Designing a minibinder against a DUF3795 domain-containing protein

Our target is a DUF3795 domain-containing protein, and the chain shown may be just one domain of it.

Target sequence: MKAKVTRPGAMAMKRELVAPCGMNCNLCSWVVDPSKPGCLGCRPRGRGCIHKKGLCRKLAKQEIDFCYKCDQFPCASLLLVEKRYVKTHNYSFVENLDYIRRRGMPAFLRRETKRYSCPSCAKLLTVHSDICPHCRQRHNRKERR

The site is largely helical. On the target, F73 and P74 lie in a loop leading into a helix that carries A76, L79, L80, E82, K83 and R84, while V94, E95, D98 and R101 form another helical stretch nearby.

We begin with this 63-residue minibinder: GKSIEEFMGPERYDKMSRFMDFLDKRGFSDQEMAERLERLAEAMKSSPDNERLLREFKEEEEQ

Here is the predicted structure of the unmutated complex.
Amino acid sequence: MKAKVTRPGAMAMKRELVAPCGMNCNLCSWVVDPSKPGCLGCRPRGRGCIHKKGLCRKLAKQEIDFCYKCDQFPCASLLLVEKRYVKTHNYSFVENLDYIRRRGMPAFLRRETKRYSCPSCAKLLTVHSDICPHCRQRHNRKERR
Amino acid sequence: GKSIEEFMGPERYDKMSRFMDFLDKRGFSDQEMAERLERLAEAMKSSPDNERLLREFKEEEEQ
């Protein structure tokens, strides 16, 4: 019996993998890179990020859907992860949250698919590397459009 | 989309960022840093002199 394979493609991003903190876990190396151990995402797991991004009790208890709905937004915990991801990966959780709030999830997923589909093999890139985890071609993360 | 600086305003963002960088150099865990940043953010709501406040928070951590 052949195992069921959910192949990510240009239109395969899952809404439940967009974390409340604004991280798009469809693009996390632990989700998209077949050489990594794997991650189901914080929403399907029912608790916070396994790498402890967004160390917030409200997120761990699933009390908020997105951080932009929190009365403390943007909070110190979000600032911490935001600055690290912008500096290291050129990826902003807060800009993602603002986009989702203003334009909705379908529009956000279309934008992310456009920006993060590998131009060589059409499979999903990761925000954590310039190298496609599937075809191994290098693509500049800072110029993704 | 709006940046976190646009949400916070440039003065608060600068002070919070400088305190975060200070703490990061001292090797605090993410949880310890978030707790200290939250205390600074709360104190800034009631203080008109944010530069003095930032200096006092840094001095507290050096003891």

Each candidate is compared with the baseline, the best design so far. All structures and changes in binding come from a model's assessment of predicted interfaces, and none is measured.

We start with M33L, in the binder's third helix, where methionine rests against the target's L80. The candidate underperforms badly in silico, and the model cannot place it with confidence. Leucine is also hydrophobic, but it is shorter and branched, so reach or shape may matter here.

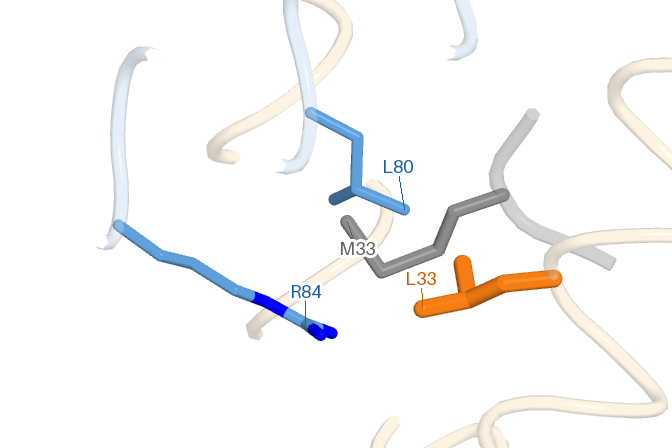
M33L beside target L80 and R84, with the old side chain in gray, the new one in orange and target residues in blue. Each close-up shows one of several predicted models, with close polar atoms joined by dashes; some don't hold up in repeat predictions, and the text doesn't count them.

Y13I changes a tyrosine in the second helix that lies against the target's L79 and K83. It is predicted to be strongly deleterious. No reliable complex emerges, perhaps because isoleucine cannot cover the same surface as a broad aromatic ring.

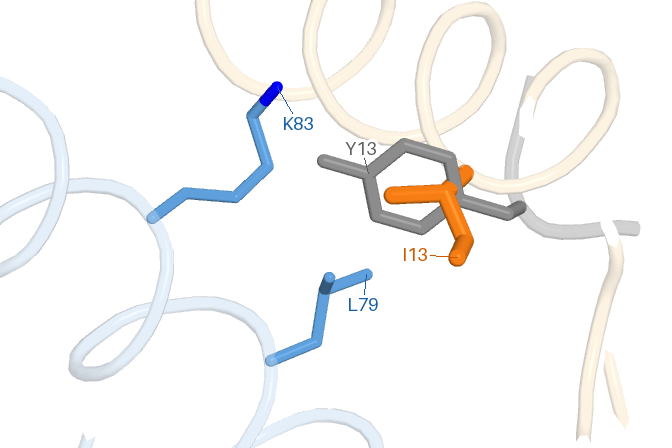
Y13I overlaid on the baseline pose, with target L79 and K83.

M33A returns to the methionine that meets target L80. The result is a far poorer predicted binder, with no dependable placement. A lone methyl group probably falls well short of that leucine.

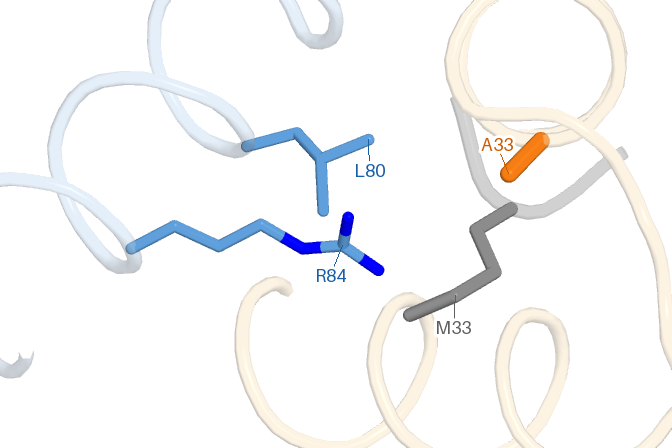
M33A with target L80 and R84.

In L37F, the mutation falls on a third-helix leucine that only grazes the target's A76. This candidate underperforms by a wide margin in silico, and its position is uncertain. So slight a contact explains little, though the ring might crowd the interface or the binder's own helices.

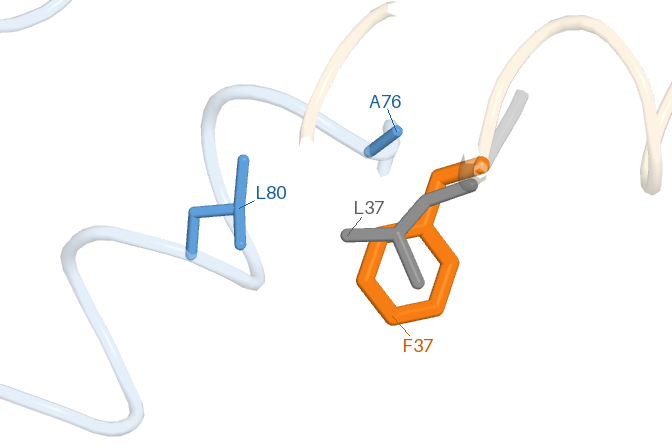
L37F with target A76 and L80.

F7S takes us to the first helix, where phenylalanine nestles among the target's F73, P74, V94 and D98. The predicted effect is severely deleterious. The model finds no convincing pose, plausibly because a small polar serine leaves this mostly hydrophobic patch uncovered.

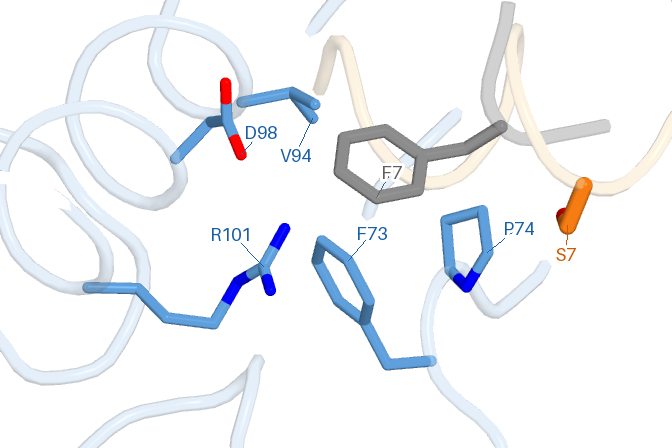
F7S overlaid on the baseline pose, with target F73, P74, V94, D98 and R101.

D30A replaces a third-helix aspartate that touches target L80 and forms a salt bridge with target R84. We get a much poorer predicted binder and no trustworthy complex. Alanine offers neither charge nor a polar side chain, and either loss could matter in this baseline.

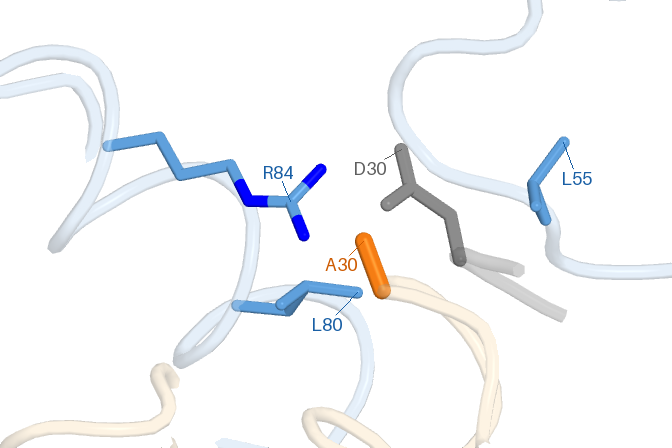
D30A overlaid on the baseline pose, with target L55, L80 and R84.

K2A lies in the binder's opening loop, where lysine leans on the target's D98 and makes a backbone hydrogen bond to it. In silico, the candidate heavily underperforms, without a settled pose. Alanine could keep that backbone bond, so the missing piece may be lysine's packing or its positive charge near the aspartate.

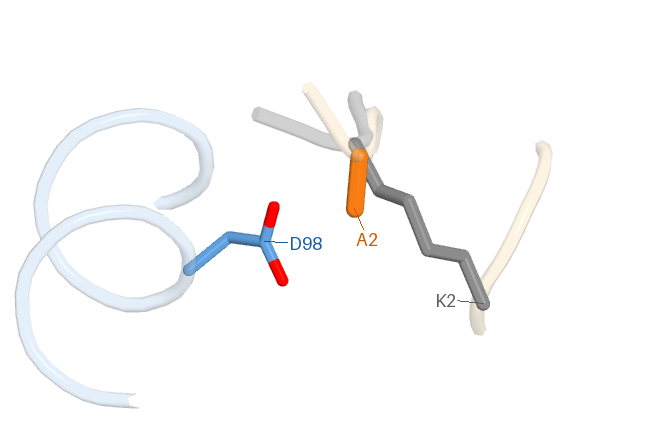
K2A with target D98.

Next door, G1H changes a terminal glycine that just brushes the target's E95, D98 and R102. The mutation is predicted to be highly deleterious, and the binder's placement becomes unreliable. The old contacts offer no clear explanation, although histidine may be too bulky here.

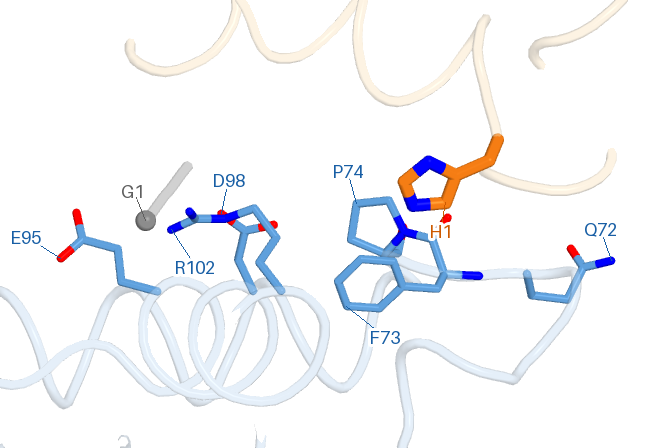
G1H overlaid on the baseline pose, with target Q72, F73, P74, E95, D98 and R102.

K2P revisits the lysine that packs against target D98 and bonds to it through the backbone. This is a far poorer predicted binder, with no credible pose. As with alanine, the long, charged side chain is gone, and proline also lacks a backbone NH to donate.

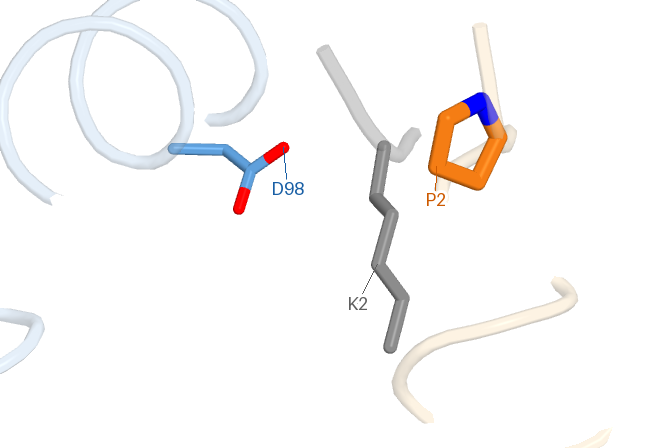
K2P overlaid on the baseline pose, with target D98.

F7Y adds a hydroxyl to the ring that sits among target F73, P74, V94 and D98. The candidate outperforms the baseline in silico. Y7 keeps that packing and gains hydrogen bonds to target D98 and R101, while the binder's Y13 loses touch with target K83. Tyrosine probably suits a patch that is hydrophobic with a charged rim. F7Y is carried into the new baseline.

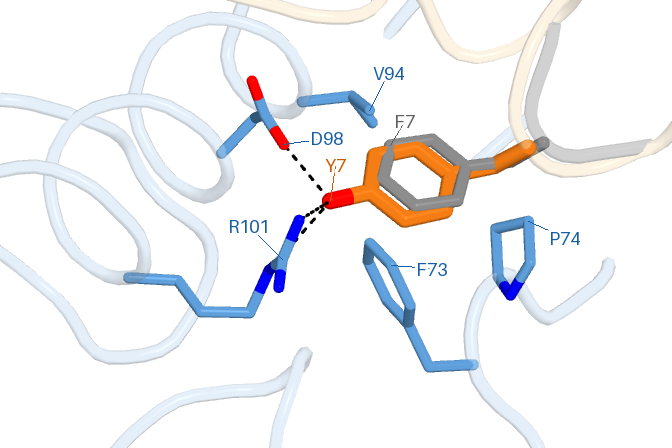
F7Y with target F73, P74, V94, D98 and R101.

M33E puts a negative charge in place of the methionine against target L80. The prediction is strongly deleterious, with no well-defined complex. A carboxylate is a poor partner for leucine, and with L and A also faring badly, methionine's long, flexible, nonpolar chain looks like the useful feature.

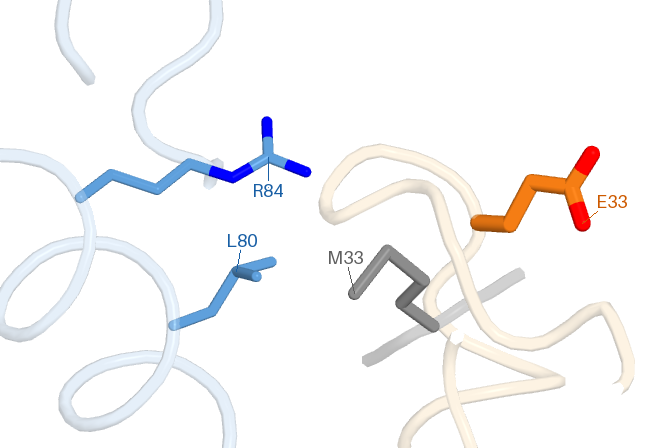
M33E overlaid on the baseline pose, with target L80 and R84.

M20A shortens a second-helix methionine that lies against the target's L80 and K83. It gives a better predicted binder. A20 touches only K83, and the surrounding contacts rearrange. The binder's S17 hydrogen bonds to K83, its D21 gains a salt bridge to that same lysine, and its L37 settles onto target A76. Meanwhile, binder D24 loses its salt bridge to target R84, and binder D30 no longer packs against L80. The smaller side chain may let the helices seat more favorably. The baseline now carries F7Y/M20A.

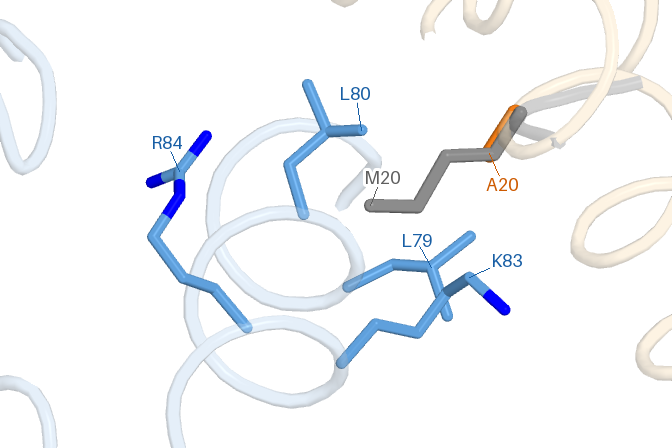
M20A with target L79, L80, K83 and R84.

D21H alters the second-helix aspartate now paired with target K83. This candidate underperforms in silico. H21 makes no lasting contact with the target, and the binder's A20 also comes away from K83. A mostly uncharged histidine presumably cannot hold the lysine as aspartate does, so D21 stays.

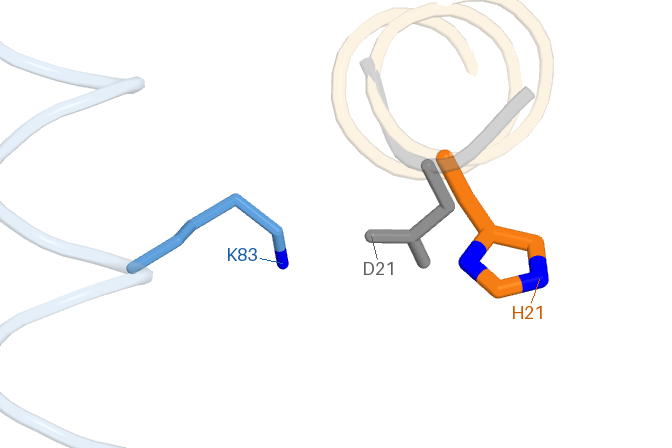
D21H with target K83.

D30S changes the aspartate whose remaining contact is the salt bridge to target R84. It is predicted to be neutral. S30 merely skims target L80, so that bridge appears dispensable in this baseline. The contrast with D30A could reflect serine's polarity or the mutations adopted since, and these candidates cannot separate the two. We keep D30.

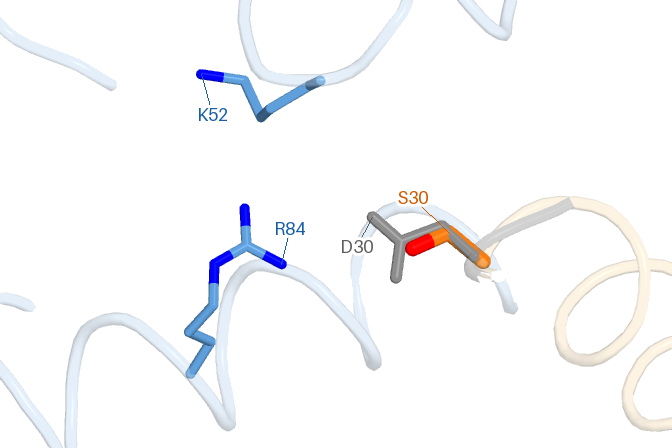
D30S with target K52 and R84.

G1A adds a methyl group to the glycine that lightly touches target E95 and D98. In silico, it performs about as well as the baseline. A1 packs against both residues, but extra contact at a flexible chain end is probably worth little. G1 is retained.

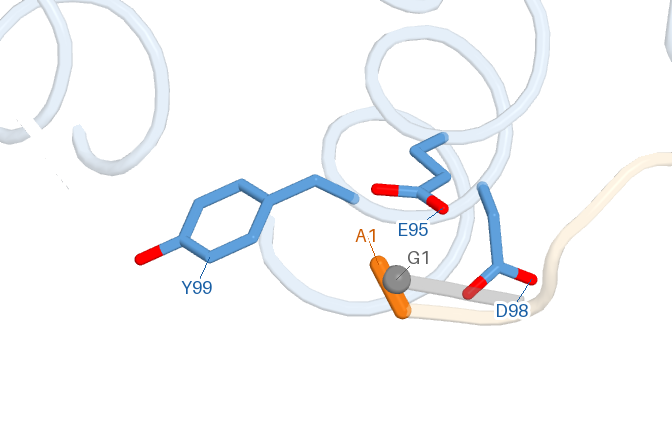
G1A with target E95, D98 and Y99.

Y7E replaces the tyrosine that packs among target F73, P74, V94 and D98 and hydrogen bonds to D98 and R101. The mutation is predicted to be severely deleterious, and the model offers no secure pose. Glutamate might pair with R101, but it removes the ring and brings a like charge toward D98. As with serine, polarity seems no substitute for aromatic packing.

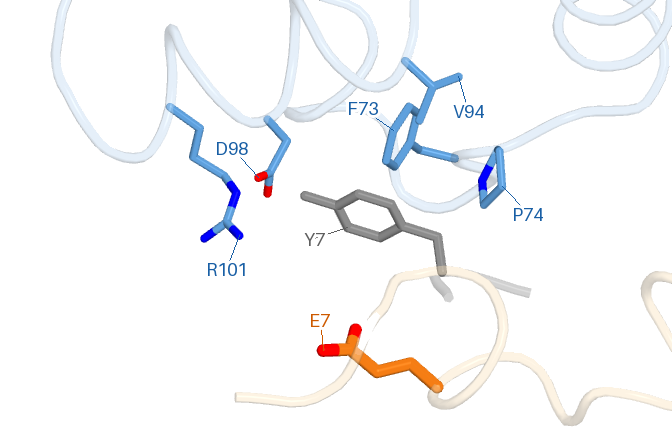
Y7E overlaid on the baseline pose, with target F73, P74, V94, D98 and R101.

The best design overall is F7Y/M20A, a far better predicted binder than the starting design, with a confidently modelled interface.

Final sequence: GKSIEEYMGPERYDKMSRFADFLDKRGFSDQEMAERLERLAEAMKSSPDNERLLREFKEEEEQ

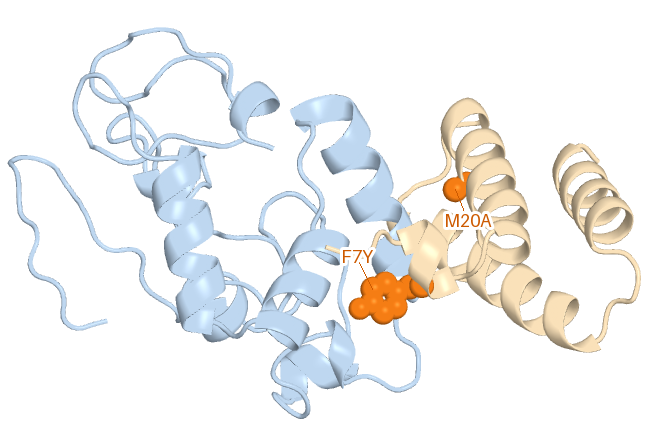
The whole final complex, with the target in pale blue, the binder in pale orange and the side chains that differ from the start as orange spheres.

So what does this target want? Above all, the predictions favor an aromatic ring at binder position 7 against target F73, P74 and V94, preferably tyrosine, whose hydroxyl can reach D98 and R101. They also favor lysine at 2 beside target D98, tyrosine at 13 against L79, methionine at 33 against L80, and leucine over phenylalanine at 37, by A76 and L80. Around target K83, they favor a small residue at 20 and an acidic one at 21, alongside the hydrogen bond from binder S17.

The binder's I4, M8 and M16 add hydrophobic packing around target L79, and its E38 bonds to the backbone of target A76, though these positions are untested. There is some freedom at 30, where aspartate or serine serves in the final background, and at 1, which accepts glycine or alanine. The predictions argue against losing the ring at 7 or 13, shortening or charging 33, adding bulk at 1 or 37, and giving up the charges at 2 and 21. Alanine at 30 also warrants caution, given its result in the starting design.